The target was a DUF4351 domain-containing protein from Cyanobacteriota, possibly a single domain of a larger chain. Its binding site combined helical surfaces with neighboring strands, and the binder was a nanobody of 126 residues. All structures and changes in binding described here were computed, and none was observed experimentally.

Target sequence: MTPAVVKPSSWLTTGIRVEKVNNLNLFKFTDELGLRMQELLDKKKADSLTPEEAAQLEAIGELDVIFSYINAIIASQA

Starting nanobody: QVQLQESGGGLVQAGGSLTLSCAVSGLTFDIKVMGWFRQAPGKEREFVAAIYWSFGIDYYTDSVKGRFTISRDNAKNTVFLQMNSLKPEDTAVYYCAAAVHYGGRIYLGDDAYDYWGQGTQVTVSS

Predicted starting complex, target first:
Amino acid sequence: MTPAVVKPSSWLTTGIRVEKVNNLNLFKFTDELGLRMQELLDKKKADSLTPEEAAQLEAIGELDVIFSYINAIIASQA
Amino acid sequence: QVQLQESGGGLVQAGGSLTLSCAVSGLTFDIKVMGWFRQAPGKEREFVAAIYWSFGIDYYTDSVKGRFTISRDNAKNTVFLQMNSLKPEDTAVYYCAAAVHYGGRIYLGDDAYDYWGQGTQVTVSS
């Protein structure tokens, strides 16, 4: 069984916000997306993810990686 | 039960060098980011350096760029802070910190880190 493809871009408009830290405009998850990711991680720890939930977690994880990298670039140029 | 233990602090003359290390034990999850923070007397704890574990990307606060280098030992869940050209202004308690959860966090802030060491004193004399 193949899980449904979930695109990371599905969360861009509702899941990403900008926060000012040390005069830098950096990206973070909204509270809603952060809580959703934590819920999925708890299910993974409990070995109870469905295939659809695993696909969601993978997509959210890719966003985390991308924006963490972008934040690192921004911080390194300050 | 996760524990972080810093070592390598001490008294050093201005212009000297120290290497701090931080060993992580009890961890059953992957480390995402390791960071170093410092707190001088009467000041708030401030960010010094961080390394993204999987990417090997590091970054530093401006006052330590070119002088400090963060690195890791891939085999032992250990992170290091090489501090060169030390100045009296670097005098502080240095804390290592680990983030082990995803969440779209900003790792320049101490609130992004889940586990903290007890700190090691670095004193730089003029």
């Amino acid at each position: 069984m193949t899980p449904a493809v979930v695109k990371p871009s599905s969360w861009l408009t509702t899941g990403i916000r900008v926060e000012k830290v040390n005069n830098l405009n950096l990206f973070k998850f909204t509270d809603e997306l952060g809580l959703r990711m934590q819920e999925l991680l708890d299910k993974k720890k409990a070995d109870s993810l469905t295939p659809e939930e695993a696909a969601q977690l993978e997509a959210i994880g890719e966003l985390d990686v991308i924006f963490s990298y972008i934040n690192a670039i921004i911080a390194s140029q300050a | 039960q996760v524990q972080l233990q810093e070592s390598g602090g001490g008294l050093v003359q201005a212009g000297g060098s120290l290497t701090l290390s931080c060993a992580v034990s009890g961890l059953t999850f992957d480390i995402k980011v390791m960071g170093w923070f410092r707190q001088a007397p009467g000041k708030e704890r401030e960010f010094v350096a961080a390394i993204y574990w999987s990417f090997g990307i590091d970054y530093y606060t401006d006052s330590v760029k070119g002088r400090f280098t963060i690195s890791r030992d891939n085999a032992k869940n250990t992170v290091f802070l090489q501090m060169n050209s030390l100045k009296p202004e670097d005098t502080a308690v240095y804390y290592c910190a680990a983030a082990v959860h995803y969440g779209g966090r900003i790792y320049l802030g101490d609130d992004a880190y889940d586990y903290w060491g007890q700190g090691t004193q670095v004193t730089v004399s003029s």

Residues are numbered sequentially along each chain, not by an antibody convention. In the starting model, the nanobody's CDR2 loop lay along the target helix running through V65, S68, Y69 and A72. CDR3 reached target D64, the helical residues M37 and L41, and the strands bearing V21 and L26 to F29. Every substitution was made in the nanobody, and each trial was compared with the baseline, the best design up to that point.

## Trial 1: Y59F/I106P

Following Y59F/I106P, the binder was predicted to bind the target less tightly. In CDR2, Y59 had rested on target A72, A75 and S76, while I106 in CDR3 had covered the strand residues E19, V21, L26, F27 and K28. The variant could not be placed reliably on the target. Proline removes a backbone NH and constrains a loop, so it may have disturbed CDR3, but its effect could not be separated from the loss of the Y59 hydroxyl. Neither substitution was kept.

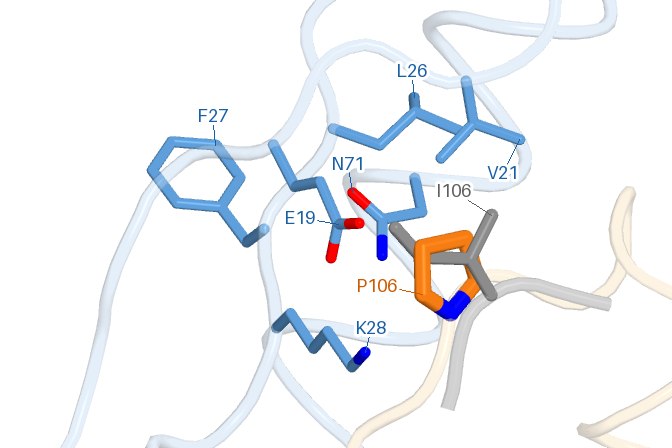
I106P is shown near target E19, V21, L26, F27 and K28, with the old side chain gray, the new one orange and target residues blue. The close-ups each come from a single predicted structure, whose polar contacts are dashed; the text follows the consensus of the predictions, so the two can differ.

## Trial 2: Y102G

With Y102G, the binder bound the target more strongly in the model. The CDR3 tyrosine had lain against target M37, L41 and D64, whereas glycine only grazed these residues and Q38. Since contact was lost, the gain may have come from relieving crowding or letting the loop bend more freely. Y102G entered the baseline.

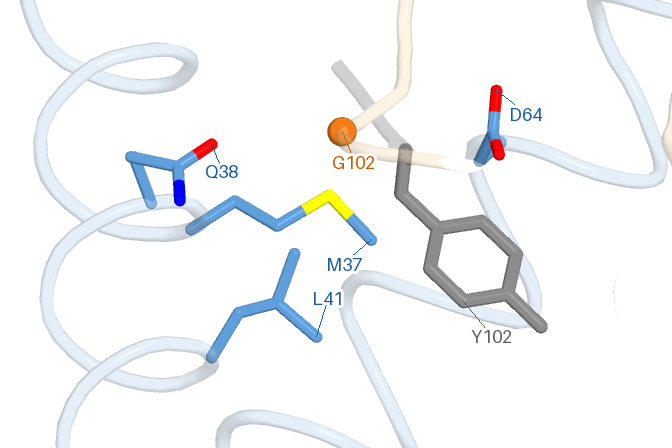
Y102G is shown beside target M37, Q38, L41 and D64.

## Trial 3: F55W/G103F

Modeling suggested that, upon F55W/G103F, the binder gained affinity for the target. In CDR2, F55 had contacted target V65 and Y69, and the larger tryptophan lay on S68 and Y69. In CDR3, G103 had only brushed target F29, M37 and D64, but phenylalanine settled against M37, Q38 and L41, much the same patch that Y102 had vacated. Binder I57 also reached target I73. Either ring could have helped by burying nonpolar surface, and both were carried forward.

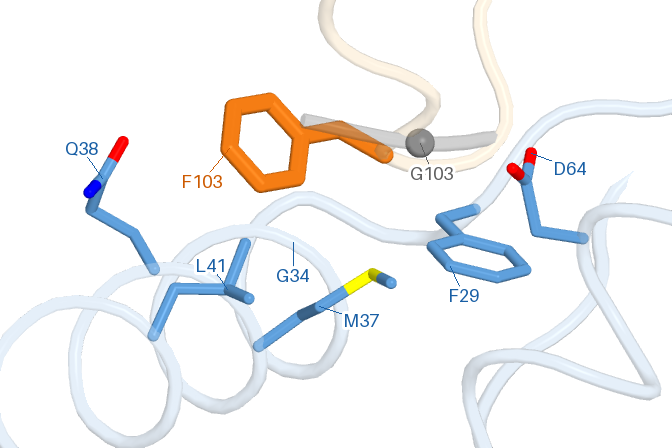
G103F is shown among target F29, G34, M37, Q38, L41 and D64.

## Trial 4: Y59W/G104A

Y59W/G104A was predicted to make binding much less tight, and no dependable complex emerged. Y59 had contacted target A75 and S76. G104 in CDR3 had hydrogen-bonded through its backbone to the backbone of target F29 and to D64. Glycine fits spaces and adopts angles that other residues cannot, so even a methyl group might have upset this arrangement, although the bulky tryptophan could also have been responsible. The baseline was unchanged.

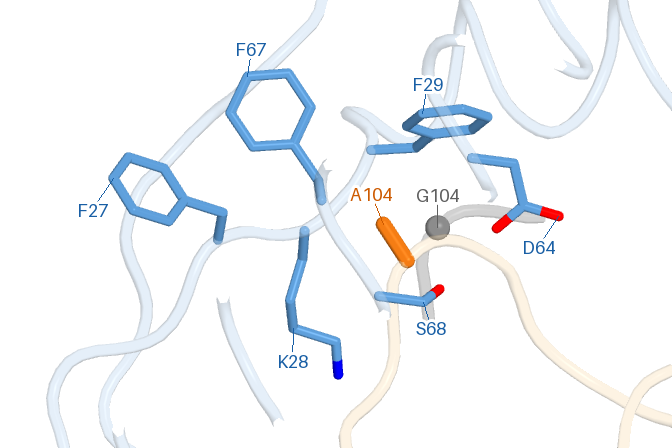
G104A is shown near target F27, K28, F29, D64, F67 and S68.

## Trial 5: Y107W

After Y107W, computed binding was weaker. This CDR3 tyrosine had made only glancing contact with target S68, and tryptophan instead leaned on A75. The backbone of binder F103 gained a hydrogen bond to target D64, while binder I57 lost touch with I73. These mixed changes did not clearly explain the decline, and Y107 was retained.

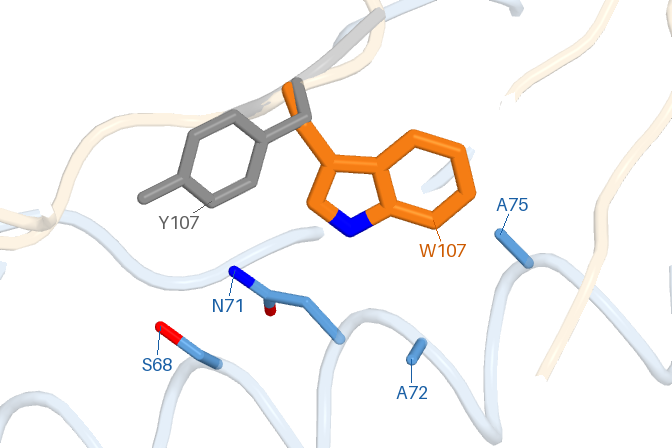
Y107W is shown beside target S68, N71, A72 and A75.

## Trial 6: I57V

Modeling suggested that I57V cost the binder a great deal of affinity. In CDR2, I57 had nestled among target Y69, A72 and I73, whereas valine contacted V65, further back along the helix. Binder W55 lost target S68, binder I106 lost F27, and the framework residue K65 lost its hydrogen bond to the backbone of target A78. Removing one carbon thus appeared to shift the whole binder, implying that isoleucine helped fix its position on the helix. I57 stayed.

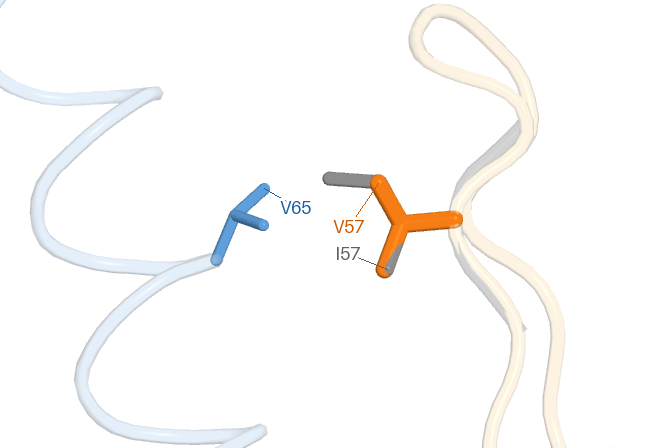
I57V is shown with target V65, with the old binder superimposed on the new pose.

## Trial 7: Y59I

Following Y59I, the binder was expected to bind more tightly. Isoleucine contacted target A75 and S76, just as tyrosine had. Elsewhere, binder Y52, I57 and I106 lost contact with target S68, I73 and E19, respectively. The contacts therefore gave no obvious reason for the gain, though a compact aliphatic group may have suited these small helical residues better than a ring. Y59I joined the baseline.

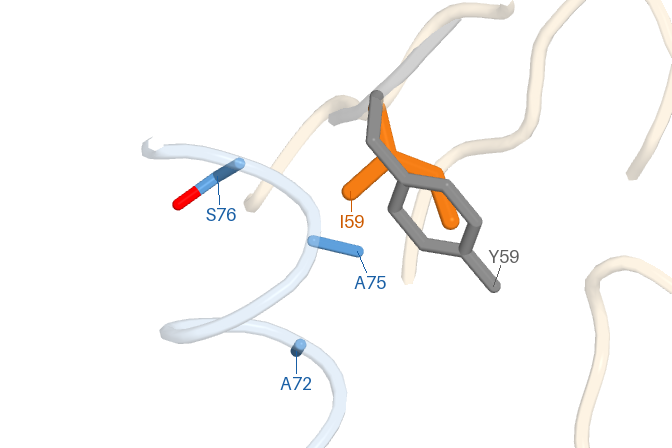
Y59I is shown next to target A72, A75 and S76.

## Trial 8: I31V

With I31V, the modeled binder bound about as strongly as before. Neither side chain at this CDR1 position made persistent contact with the target. The same shortening that had been so costly at position 57 thus mattered little away from the interface. The baseline kept I31.

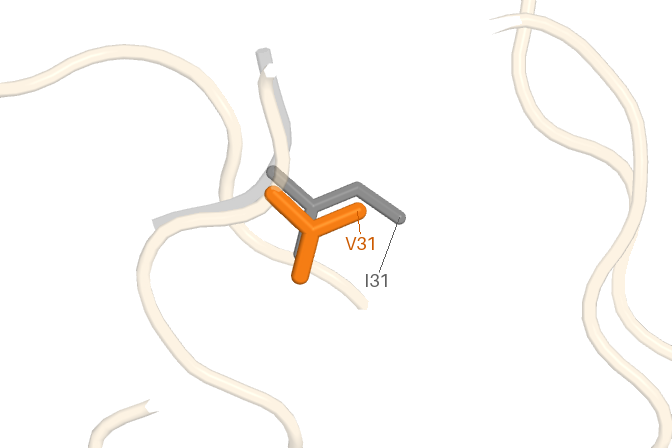
I31V is shown with no target residue close enough to be drawn.

## Trial 9: F103T

Modeling suggested that, upon F103T, the binder roughly retained its affinity. Phenylalanine had covered target M37, Q38 and L41, while the smaller, more polar threonine contacted F29, M37 and D64. Position 103 apparently did not need an aromatic ring, perhaps because one set of contacts compensated for the other. With no clear gain, F103 remained.

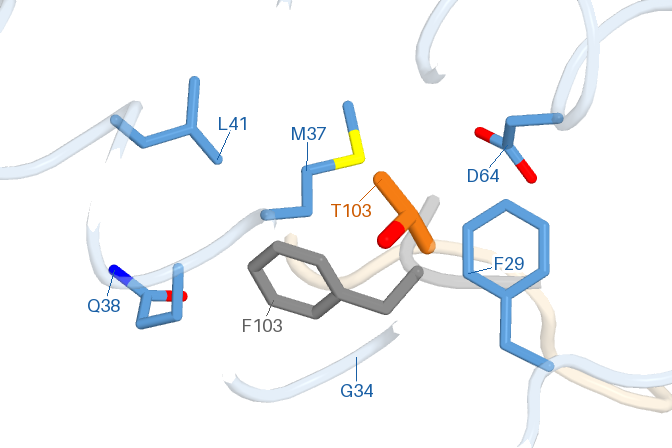
F103T is shown among target F29, G34, M37, Q38, L41 and D64.

## Trial 10: Y52T/G104R

Following Y52T/G104R, the binder was predicted to bind far less tightly. Y52 in CDR2 had rested on target A72, and the G104 backbone had bonded to target F29 and D64, but the variant had no trustworthy binding mode. Threonine may have left a gap at the helix, or arginine may have been too large for the glycine's place. The pair was discarded without either effect being isolated.

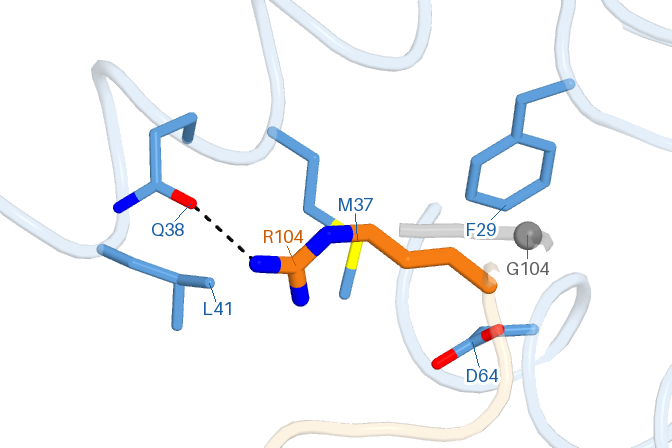
G104R is shown near target F29, M37, Q38, L41 and D64.

## Trial 11: Y52L

With Y52L alone, computed binding was much weaker. The tyrosine had lain over target A72, and with leucine the model no longer settled on a credible complex. Hydrophobicity alone was evidently insufficient here. The flat ring may have fitted over the small alanine or supported the nanobody's own loops, which could also account for the result with threonine. Y52 was kept.

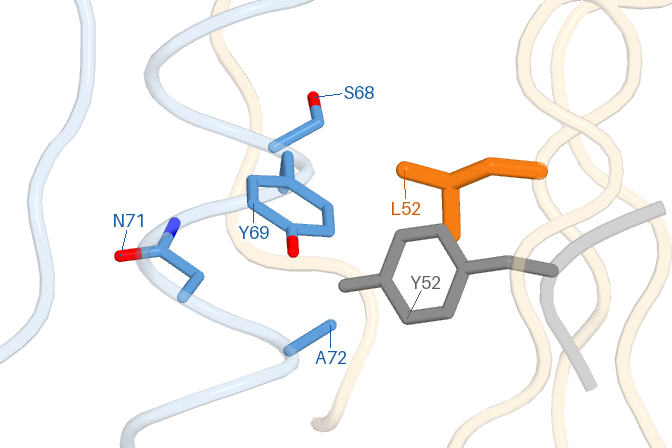
Y52L is shown beside target S68, Y69, N71 and A72.

## Trial 12: G104L/R105F

Modeling suggested a large loss of affinity upon G104L/R105F. In the baseline, G104 supplied backbone hydrogen bonds to target F29 and D64, while its CDR3 neighbor R105 only skimmed D64 and N71. The position of the variant on the target was uncertain. Leucine may have crowded the backbone pairing, though removing a positive charge near the acidic D64 could also have contributed. Neither substitution was adopted.

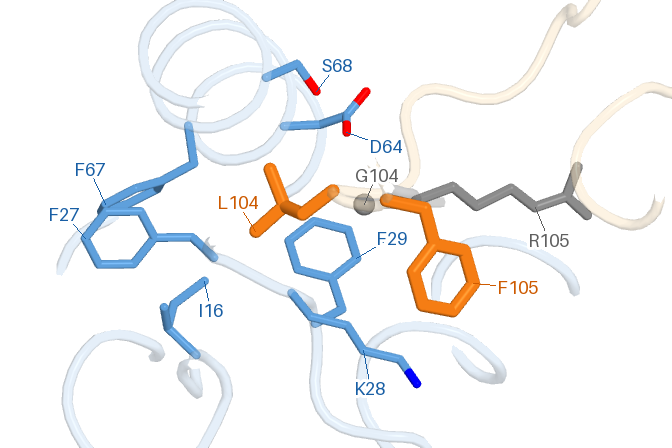
G104L/R105F is shown near target I16, F27, K28, F29, D64, F67 and S68.

## Trial 13: W53V/H101G

Following W53V/H101G, tighter binding was predicted. Neither position 53 in CDR2 nor position 101 in CDR3 touched the target consistently, before or after. However, binder I57 regained target I73, and binder F103 extended its contact to target G34. The smaller residues may have acted indirectly by letting the loops settle, although their separate contributions were unknown. Both entered the baseline.

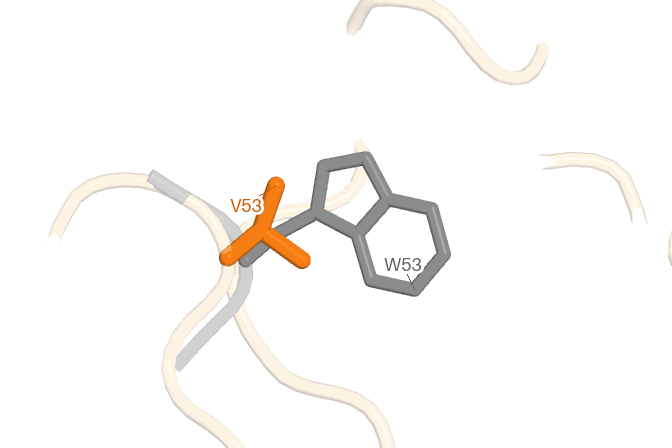
W53V is shown with no target residue near enough to be drawn.

## Trial 14: L108Y

With L108Y, the binder bound much more weakly in the model. L108 in CDR3 had sat against target V21, N22 and L26. Tyrosine kept these contacts and added L24 and A75, while binder I106 regained target E19 and binder F103 lost G34. Broader contact did not mean a better fit, possibly because the long ring and its polar hydroxyl suited this largely aliphatic patch poorly. The substitution was rejected.

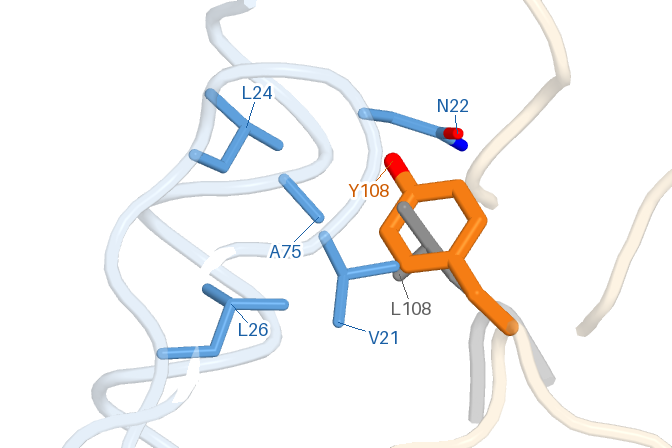
L108Y is shown among target V21, N22, L24, L26 and A75.

## Trial 15: L108A

Modeling suggested that, upon L108A, the binder lost much of its affinity. Alanine scarcely reached target V21 and N22 and no longer met L26. A new salt bridge between binder K32 and target D64, and new contacts of binder F103 with F29 and D64, did not compensate. Together with the tyrosine result, this implied that the patch favored a side chain of leucine's size and shape. L108 remained.

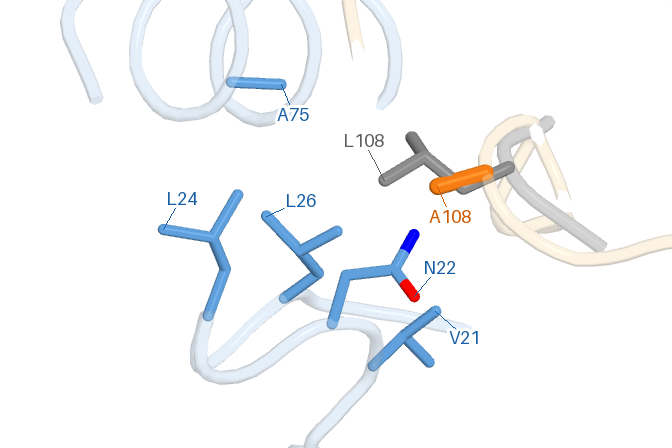
L108A is shown against target V21, N22, L24, L26 and A75.

## Trial 16: G102A/G104M

After G102A/G104M, the binder was expected to bind far less tightly. G102 had only grazed target D64, and alanine now contacted M37. Methionine at 104 lay against target F27, K28, F29 and F67 and kept the backbone hydrogen bond to D64, but the backbone pairing with F29 disappeared. Binder I106 also lost target F27, and binder L108 lost V21. The added side chains plausibly pried CDR3 away from the strands, and both glycines were retained.

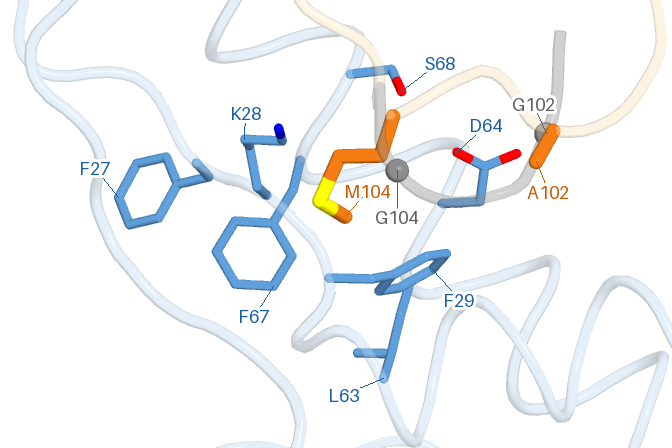
G102A/G104M is shown near target F27, K28, F29, L63, D64, F67 and S68.

## Trial 17: Y52L/G102H

With Y52L/G102H, predicted binding was much weaker. Y52 had contacted target A72 and G102 had lightly touched D64, but the variant could not be positioned with any certainty. Because Y52L alone had produced a similar result, the trial revealed little about histidine at 102. The baseline stood.

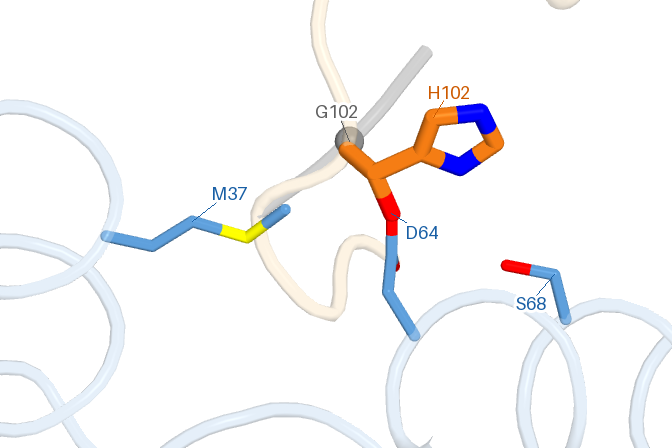
G102H is shown beside target M37, D64 and S68.

## The final design

The best design was that of trial 13, which carried W53V/F55W/Y59I/H101G/Y102G/G103F. It was predicted to bind far more strongly than the starting nanobody, and its interface was modeled with confidence.

Final nanobody: QVQLQESGGGLVQAGGSLTLSCAVSGLTFDIKVMGWFRQAPGKEREFVAAIYVSWGIDIYTDSVKGRFTISRDNAKNTVFLQMNSLKPEDTAVYYCAAAVGGFGRIYLGDDAYDYWGQGTQVTVSS

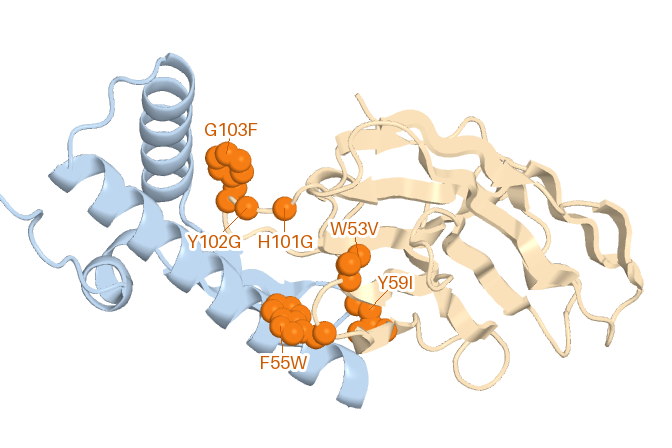
The final complex is shown with the target pale blue, the binder pale orange and the side chains that differ from the start as orange spheres.

## What the target wants from a binder

Along the target helix from S68 to S76, the predictions favored a closely fitted, largely nonpolar CDR2. Tyrosine at binder position 52 covered A72, isoleucine at 57 met Y69, A72 and I73, and isoleucine at 59 lay on A75 and S76. Tryptophan at 55 suited S68 and Y69, although it was never tested alone. Beyond the helix, binder K65 hydrogen-bonded to the backbone of target A78.

In CDR3, the predictions favored glycine at 102 and at 104, where the backbone bonded to target F29 and D64. Every variant lacking G104 fared far worse, though each also carried another substitution. Position 103, facing target M37, accepted phenylalanine or threonine. The target strands were covered by the aliphatic side chains of binder I106, on V21 and L26 to K28, and L108, on V21, N22 and L26.

The predictions argued against replacing Y52 with leucine, shortening I57, enlarging Y107 to tryptophan, or making L108 much larger or smaller, and more tentatively against proline at 106 or any side chain at 104. Overall, they favored well-matched shapes and an undisturbed backbone pairing over additional contact.